Scientist: Which surface of the target does the binder cover? The target is a DUF937 domain-containing protein from Acetobacter, and the binder is a small protein built on two main helices.
Target sequence: MTASTTEQLNSVMTKAADTLTAATTDTSGLFSALVQYLEHNGNTGEHELRQNAQIHGLHDQVKQWEQERRPAATTEDVVTKLLPAHAIETLAKQSGLSEKATIKALTGVLPAACHKDHADGKSA
Starting binder sequence: SSLPDLIKQAAVLVDNFEEEVYRIRADAGAGESPELMHRKLMRATREFLKKFTKVMKKIVKKMNQ

Structure prediction before any mutation:
Amino acid sequence: MTASTTEQLNSVMTKAADTLTAATTDTSGLFSALVQYLEHNGNTGEHELRQNAQIHGLHDQVKQWEQERRPAATTEDVVTKLLPAHAIETLAKQSGLSEKATIKALTGVLPAACHKDHADGKSA
Amino acid sequence: SSLPDLIKQAAVLVDNFEEEVYRIRADAGAGESPELMHRKLMRATREFLKKFTKVMKKIVKKMNQ
């Protein structure tokens, strides 16, 4: 047994714990809150997200999420670039999560919400 | 199986579980009910824990040799 072996095992255990937390955290309220935020007041949240995507060079990434049935999870960095701090605060409050937990959950929830929002709009 | 092989097996189980959790949540975003999502997540978690516990028992046993 080596220090590298111990470090690898610790890394595996940390990722397992994080994934178990993600699987057992009730994020259903977060998804609903995010959809509501995007659609609020004539799709104001969606327009802000698209503006932030253009500003940060993420337009193609958002477009990919909108087109994929099962878009890949993104990073916390991308989440904080696309959603302003006040949106994250509101989403955390409405979902009963800390801001850190909200950002982590949004790595999976945000791409999925972009797909759902786009698909609903396409029916028009 | 050697200790490094067992740790690799555990890592693969965790990576697969992470992917499955993402897919289940993405399907819910695509219109599946929250109840179905939660049932799928609980089933995936139970199956992961069963497999992961078996590998971790082997790892602990190997570490004690």

Colleague: Mostly a greasy strip of target helix, formed by Leu9, Val12, Met13, Ala16 and Leu20. The binder's helix 1 lays Ile7, Val14 and Phe17 along this region, and its helix 2 adds Leu49, Phe52, Met56 and Ile59. Charge sits at the edge, where the binder's Asp15 and Glu18 form salt bridges with the target's Lys15. Farther along, the binder's Arg25 hydrogen-bonds to the target's Thr27 and to the backbone of its Ala22 and Thr25. No one has measured binding here: the structures and the effects of each replacement are all a prediction model's output. The starting design is the first incumbent.

Scientist: The first trial is Thr45Arg, on the binder's helix 2. What does a long, charged side chain do there?

Colleague: Predicted affinity is lower, so the starting design stays the incumbent. Thr45 only grazes the target's Leu20 and Ala23, whereas Arg45 lies against Leu20 and Thr24. The binder also settles differently, and its Arg25 loses the hydrogen bond to the target's Thr27. That loss may outweigh the new contact.

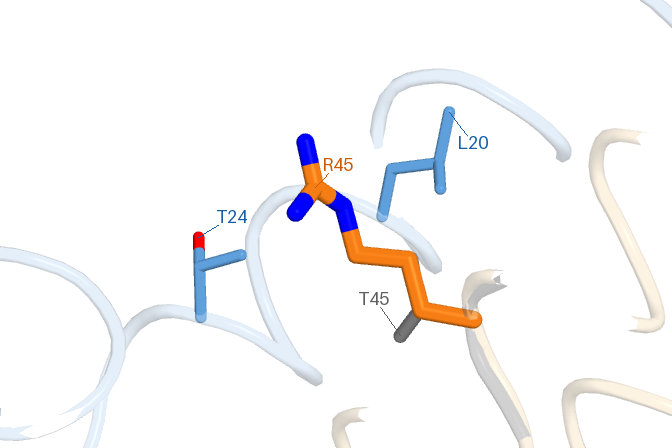
Close-up of Thr45Arg, with the old binder laid onto the new pose: old side chain gray, new one orange, and the target's Leu20 and Thr24 blue. Here and below, any dashes link polar atoms that lie close in one sampled model; some don't hold up in repeat predictions, and the text doesn't count them.

Scientist: Next is Gly29Leu, near the end of helix 1. It puts a greasy side chain where there was none.

Colleague: Predicted affinity is much higher, and this design becomes the incumbent. Gly29 merely brushes the target's Ala112, while Leu29 nestles against Phe31 and Ala113, a good match for a greasy side chain. The pose shifts too: the binder's Glu19 now forms salt bridges with the target's Arg69 and Arg70, and its Tyr22 rests on Arg69. Arg25 gives up its backbone hydrogen bonds. Leu29 probably helps directly, but the shift may share the credit.

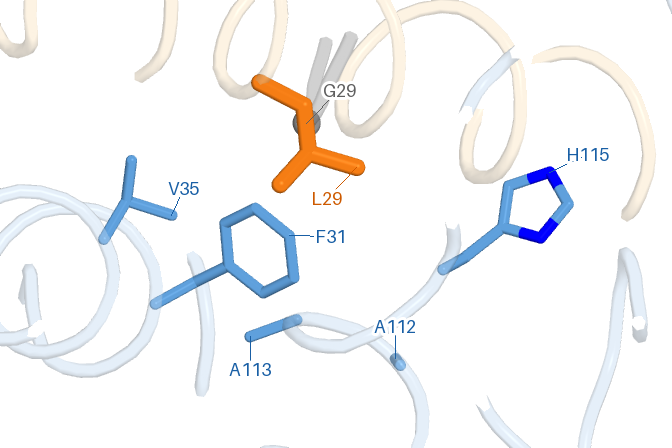
Close-up of Gly29Leu with the target's Phe31, Val35, Ala112, Ala113 and His115.

Scientist: Trial three is Tyr22Asn, in helix 1. Can a small polar side chain stand in for the aromatic ring?

Colleague: Predicted affinity is much lower, and the incumbent stays. Tyr22 lies against the target's Arg69 and His115 and hydrogen-bonds to His115; Asn22 holds nothing steadily. The binder moves, losing Glu19's salt bridges with Arg69 and Arg70 and Arg25's with the target's Asp26. Asparagine is probably too small to replace the ring.

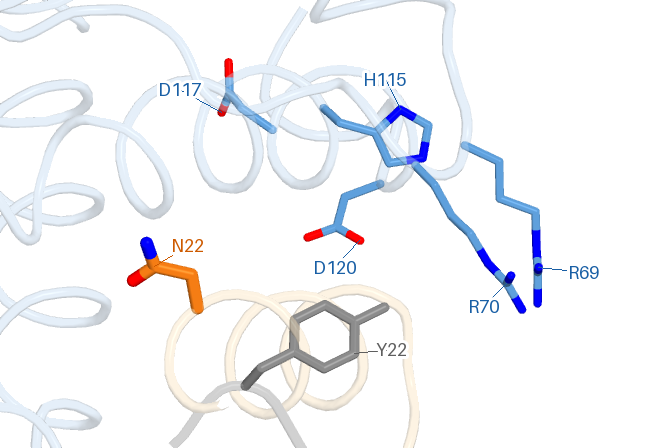
Close-up of Tyr22Asn with the target's Arg69, Arg70, His115, Asp117 and Asp120.

Scientist: Then Arg25Trp, still in helix 1. That swaps a positive charge for a large aromatic.

Colleague: Predicted affinity is much lower, so the replacement is dropped. In the incumbent, Arg25 pairs with the target's Asp26 and lies along Phe31 and Ala112. Trp25 turns to Ala22, Thr27 and Ala105 instead, and the shifted binder loses Glu19's salt bridges with Arg69 and Arg70. Tryptophan has no charge to offer Asp26, which likely contributes.

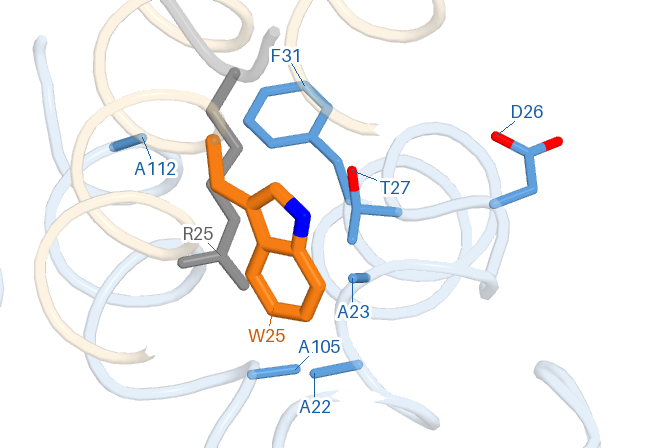
Close-up of Arg25Trp with the target's Ala22, Ala23, Asp26, Thr27, Phe31, Ala105 and Ala112.

Scientist: Pro34Asn comes next, in helix 2. Does a polar side chain suit that spot?

Colleague: Predicted affinity is much lower, and the incumbent holds. Yet Asn34 keeps Pro34's contact with the target's Ser32 and adds a hydrogen bond to it. The only listed loss is distant, the salt bridge between the binder's Asp15 and the target's Lys15. These contacts don't explain so large a drop.

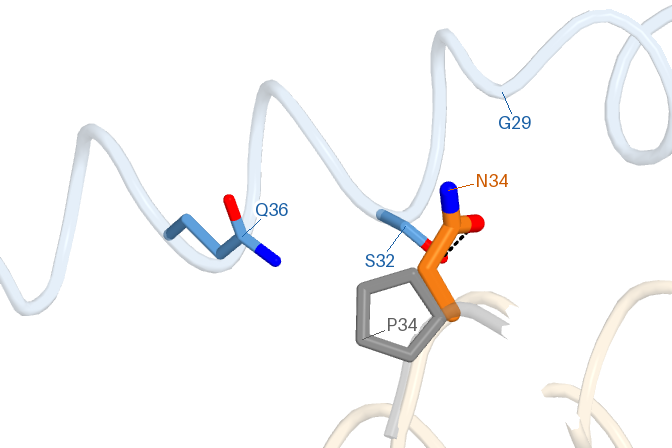
Close-up of Pro34Asn with the target's Gly29, Ser32 and Gln36.

Scientist: Back to position 22 with Tyr22Arg. This side chain is long, but positively charged.

Colleague: Again predicted affinity is much lower, and the incumbent is unchanged. Arg22 finds no steady partner, so Tyr22's contacts with the target's Arg69 and His115 vanish. Glu19's salt bridges with Arg69 and Arg70 go as well. Arginine has length but no aromatic ring, and its charge probably sits poorly near those target arginines.

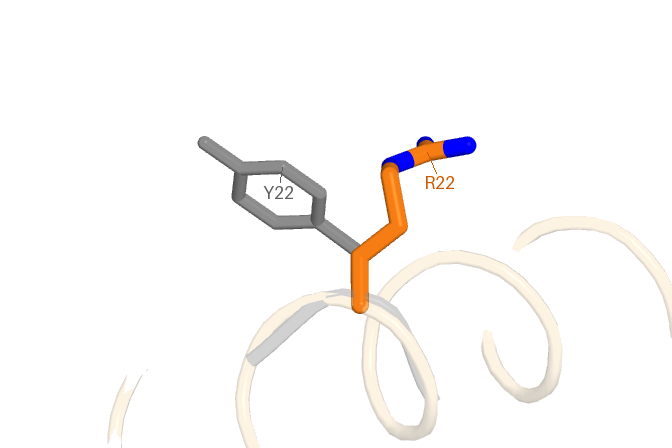
Close-up of Tyr22Arg, with the old binder laid onto the new pose and no target residue close enough to be drawn.

Scientist: What about Ala10Tyr, on helix 1? It trades a very small side chain for a bulky one.

Colleague: Predicted affinity is lower, and the incumbent remains. Ala10 hardly meets the target's Val12, while Tyr10 reaches Leu9, Val12 and Met13. However, the binder's Phe52, on helix 2, loses its hold on Val12, Met13 and Ala16. The newcomer seems to displace a greasy contact that was already there.

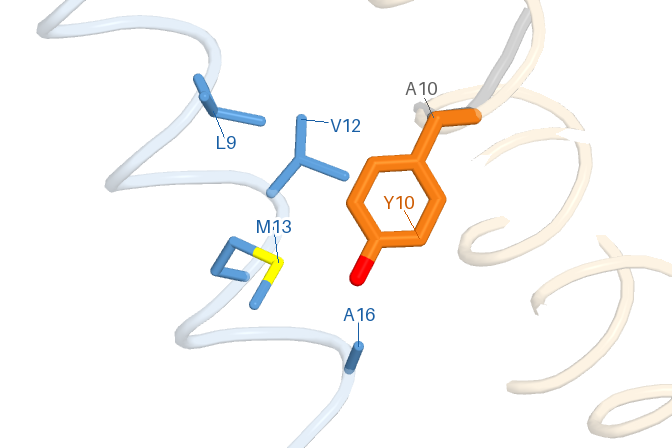
Close-up of Ala10Tyr with the target's Leu9, Val12, Met13 and Ala16.

Scientist: Arg25Lys keeps the positive charge. Is charge all that position 25 needs?

Colleague: Apparently not: predicted affinity is much lower, and the incumbent stays. Lys25 hydrogen-bonds to the backbone of the target's Ala22, but the salt bridge with Asp26 and the contacts with Phe31 and Ala112 are gone. The pose shifts, and Glu19 again loses Arg69 and Arg70. Lysine has the charge but not arginine's broader end group, which may matter here.

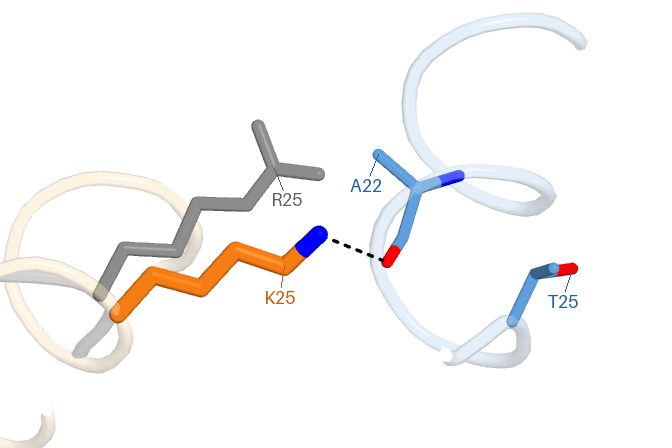
Close-up of Arg25Lys, with the old binder laid onto the new pose and the target's Ala22 and Thr25 drawn.

Scientist: Now Glu19Asp, on helix 1. The charge is the same, but the side chain is shorter.

Colleague: Predicted affinity is higher, and this design, which also carries Leu29, becomes the incumbent. Asp19 keeps the salt bridge with the target's Arg70 but releases Arg69. Tyr22 gains contact with Arg70 and loses His115, while Met63 moves from the target's Met1 to its Leu9. With contacts both gained and lost, the cause of the improvement isn't clear.

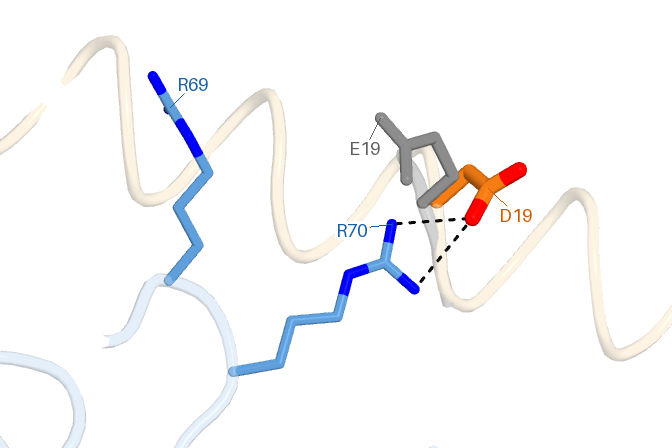
Close-up of Glu19Asp with the target's Arg69 and Arg70.

Scientist: Glu18Ala is next door. What happens when that acid is removed?

Colleague: Predicted affinity is lower, so Glu18 stays in the incumbent. It forms salt bridges with the target's Lys15 and Arg70; Ala18 just skims Lys15 and Thr19. Losing a negative charge beside two positive residues is the likely reason.

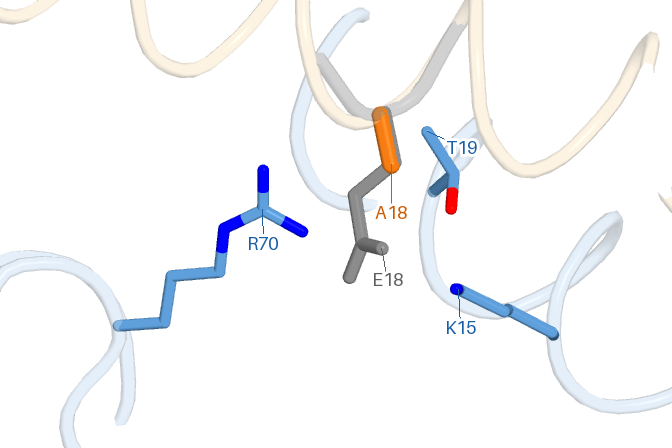
Close-up of Glu18Ala with the target's Lys15, Thr19 and Arg70.

Scientist: Position 25 returns with Arg25Tyr. Does an aromatic that can also hydrogen-bond do the job?

Colleague: No, predicted affinity is much lower, and the incumbent keeps Arg25. Tyr25 contacts the target's Ala22 and Thr27 and hydrogen-bonds to Ala22's backbone, but it abandons Asp26, Phe31 and Ala112. The binder shifts, and both Glu18 and Asp19 lose their salt bridges with Arg70. As with tryptophan, the missing positive charge probably hurts.

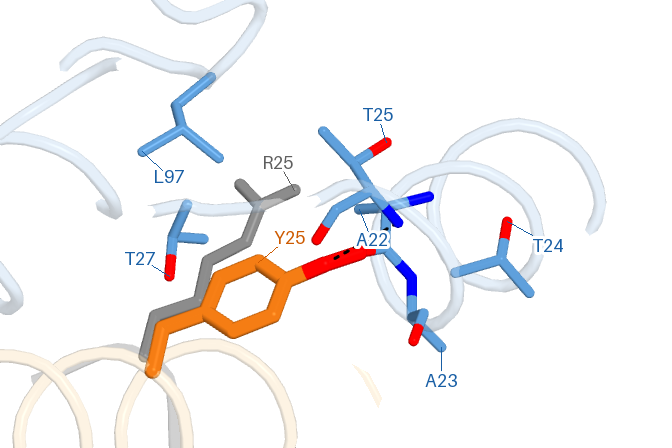
Close-up of Arg25Tyr, with the old binder laid onto the new pose and the target's Ala22, Ala23, Thr24, Thr25, Thr27 and Leu97 drawn.

Scientist: Asp15Arg reverses a charge on helix 1. How does that fare?

Colleague: Predicted affinity is much lower, and the replacement is rejected. Asp15 pairs with the target's Lys15, whereas Arg15 brings its positive charge close to the target's Arg70. Glu18 also loses its salt bridges with Lys15 and Arg70. Repulsion between like charges is a plausible cause.

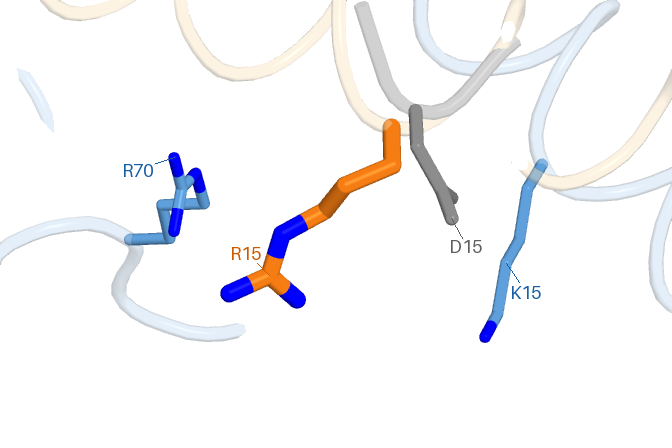
Close-up of Asp15Arg with the target's Lys15 and Arg70.

Scientist: Met56Leu, on helix 2, exchanges one greasy side chain for another.

Colleague: Predicted affinity is essentially unchanged, so the incumbent stands. Met56 touches the target's Leu9 and Met13; Leu56 keeps only Met13, and Met63 also lets go of Leu9. Both side chains are greasy and similar in size, which may be why little changes.

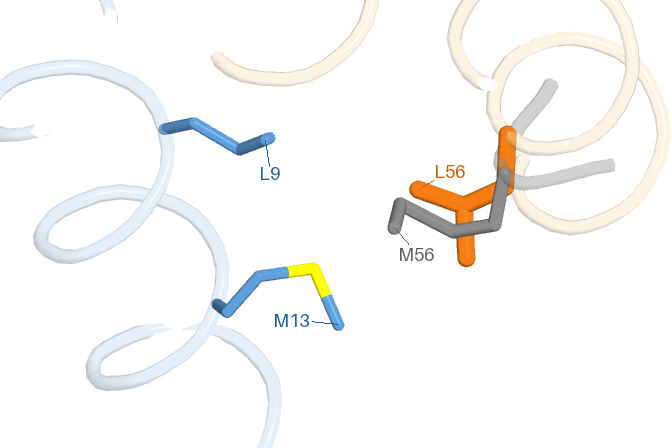
Close-up of Met56Leu with the target's Leu9 and Met13.

Scientist: Ala11Phe puts a large aromatic on helix 1, beside position 10.

Colleague: Predicted affinity is much lower, and Ala11 stays. Ala11 lightly meets the target's Val12, while Phe11 spreads over Gln8, Ser11, Val12 and Lys15. In exchange, Leu3 loses the target's Thr5, Glu18 its salt bridge with Lys15, and Phe52 its contact with Val12. The added bulk probably disturbs neighbors that already fit.

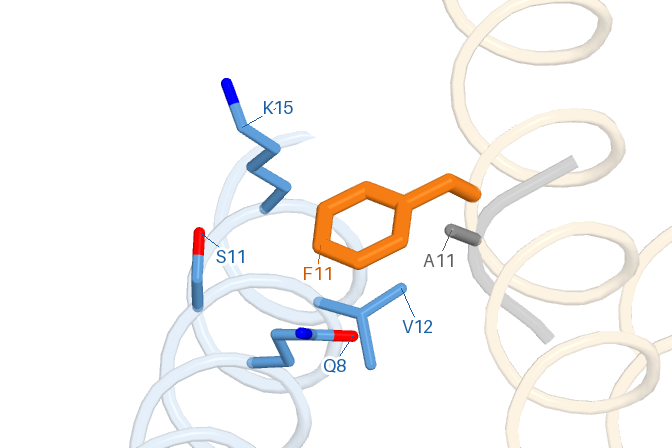
Close-up of Ala11Phe with the target's Gln8, Ser11, Val12 and Lys15.

Scientist: And Ala11Gly, going smaller at the same position?

Colleague: Predicted affinity barely moves, and the incumbent is kept. Gly11 still makes only slight contact with the target's Val12. Ile59 and Met63 lose Leu9, without a visible penalty. So little side chain is removed that a small effect is reasonable.

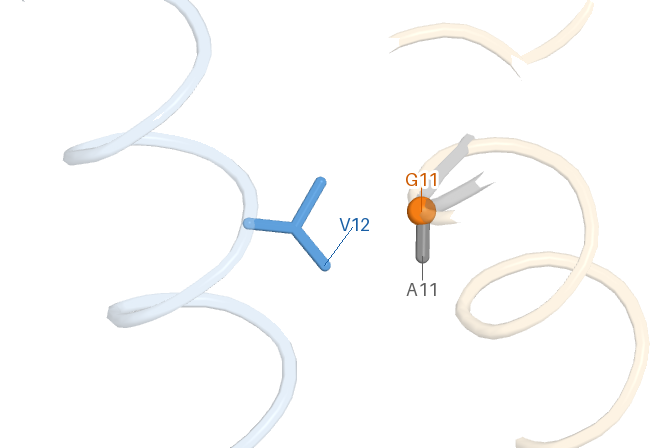
Close-up of Ala11Gly with the target's Val12.

Scientist: Arg25Met offers a long, flexible side chain without charge. Does length suffice?

Colleague: It doesn't: predicted affinity is much lower, and the incumbent survives. Met25 touches the target's Ala22 and Thr27, not Asp26, Phe31 and Ala112. The pose shifts, and Glu18 and Asp19 lose Arg70. Methionine cannot form the salt bridge with Asp26, a likely part of the problem.

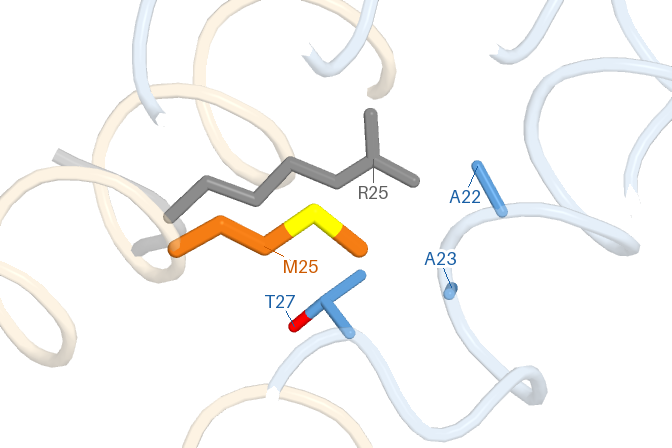
Close-up of Arg25Met, with the old binder laid onto the new pose and the target's Ala22, Ala23 and Thr27 drawn.

Scientist: Which design is the overall best, then?

Colleague: The starting design with Gly29Leu and Glu19Asp together. Its predicted affinity is much higher than the start's.
Final binder sequence: SSLPDLIKQAAVLVDNFEDEVYRIRADALAGESPELMHRKLMRATREFLKKFTKVMKKIVKKMNQ

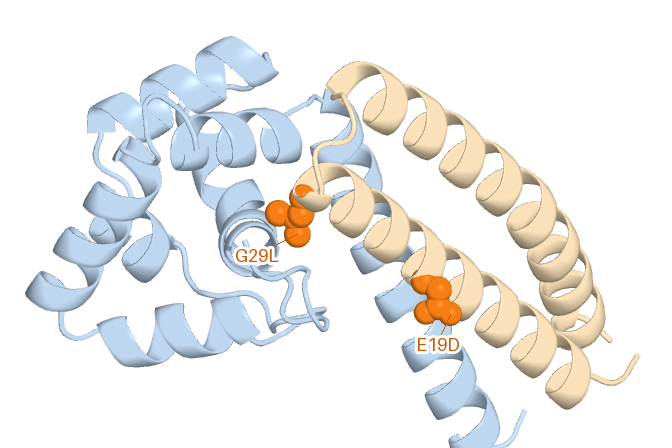
The whole final complex, with the target pale blue, the binder pale orange, and the side chains that differ from the start shown as orange spheres.

Scientist: What does this target want from a binder?

Colleague: The predictions favor a greasy side chain at binder position 29, against the target's Phe31 and Ala113. They favor arginine at 25, facing Asp26, Phe31 and Ala112: lysine, methionine, tyrosine and tryptophan all fall well short. Position 22 favors tyrosine over asparagine or arginine, beside the target's Arg69 and Arg70.

Acids suit 15, 18 and 19, near the target's Lys15 and Arg70, with aspartate preferred to glutamate at 19. Avoid a positive charge at 15. Along the greasy strip, position 56 accepts methionine or leucine, and Phe52 looks useful, though it is never replaced. Keep 10 and 11 small, since bulk there costs contacts elsewhere. Proline at 34 and threonine at 45 are also favored over the single alternative tried at each, though the reason at 34 is unclear. Above all, a new contact is no guarantee of gain: several replacements add one and still lower predicted affinity. Because many also shift the whole binder, the role of any single contact remains an inference.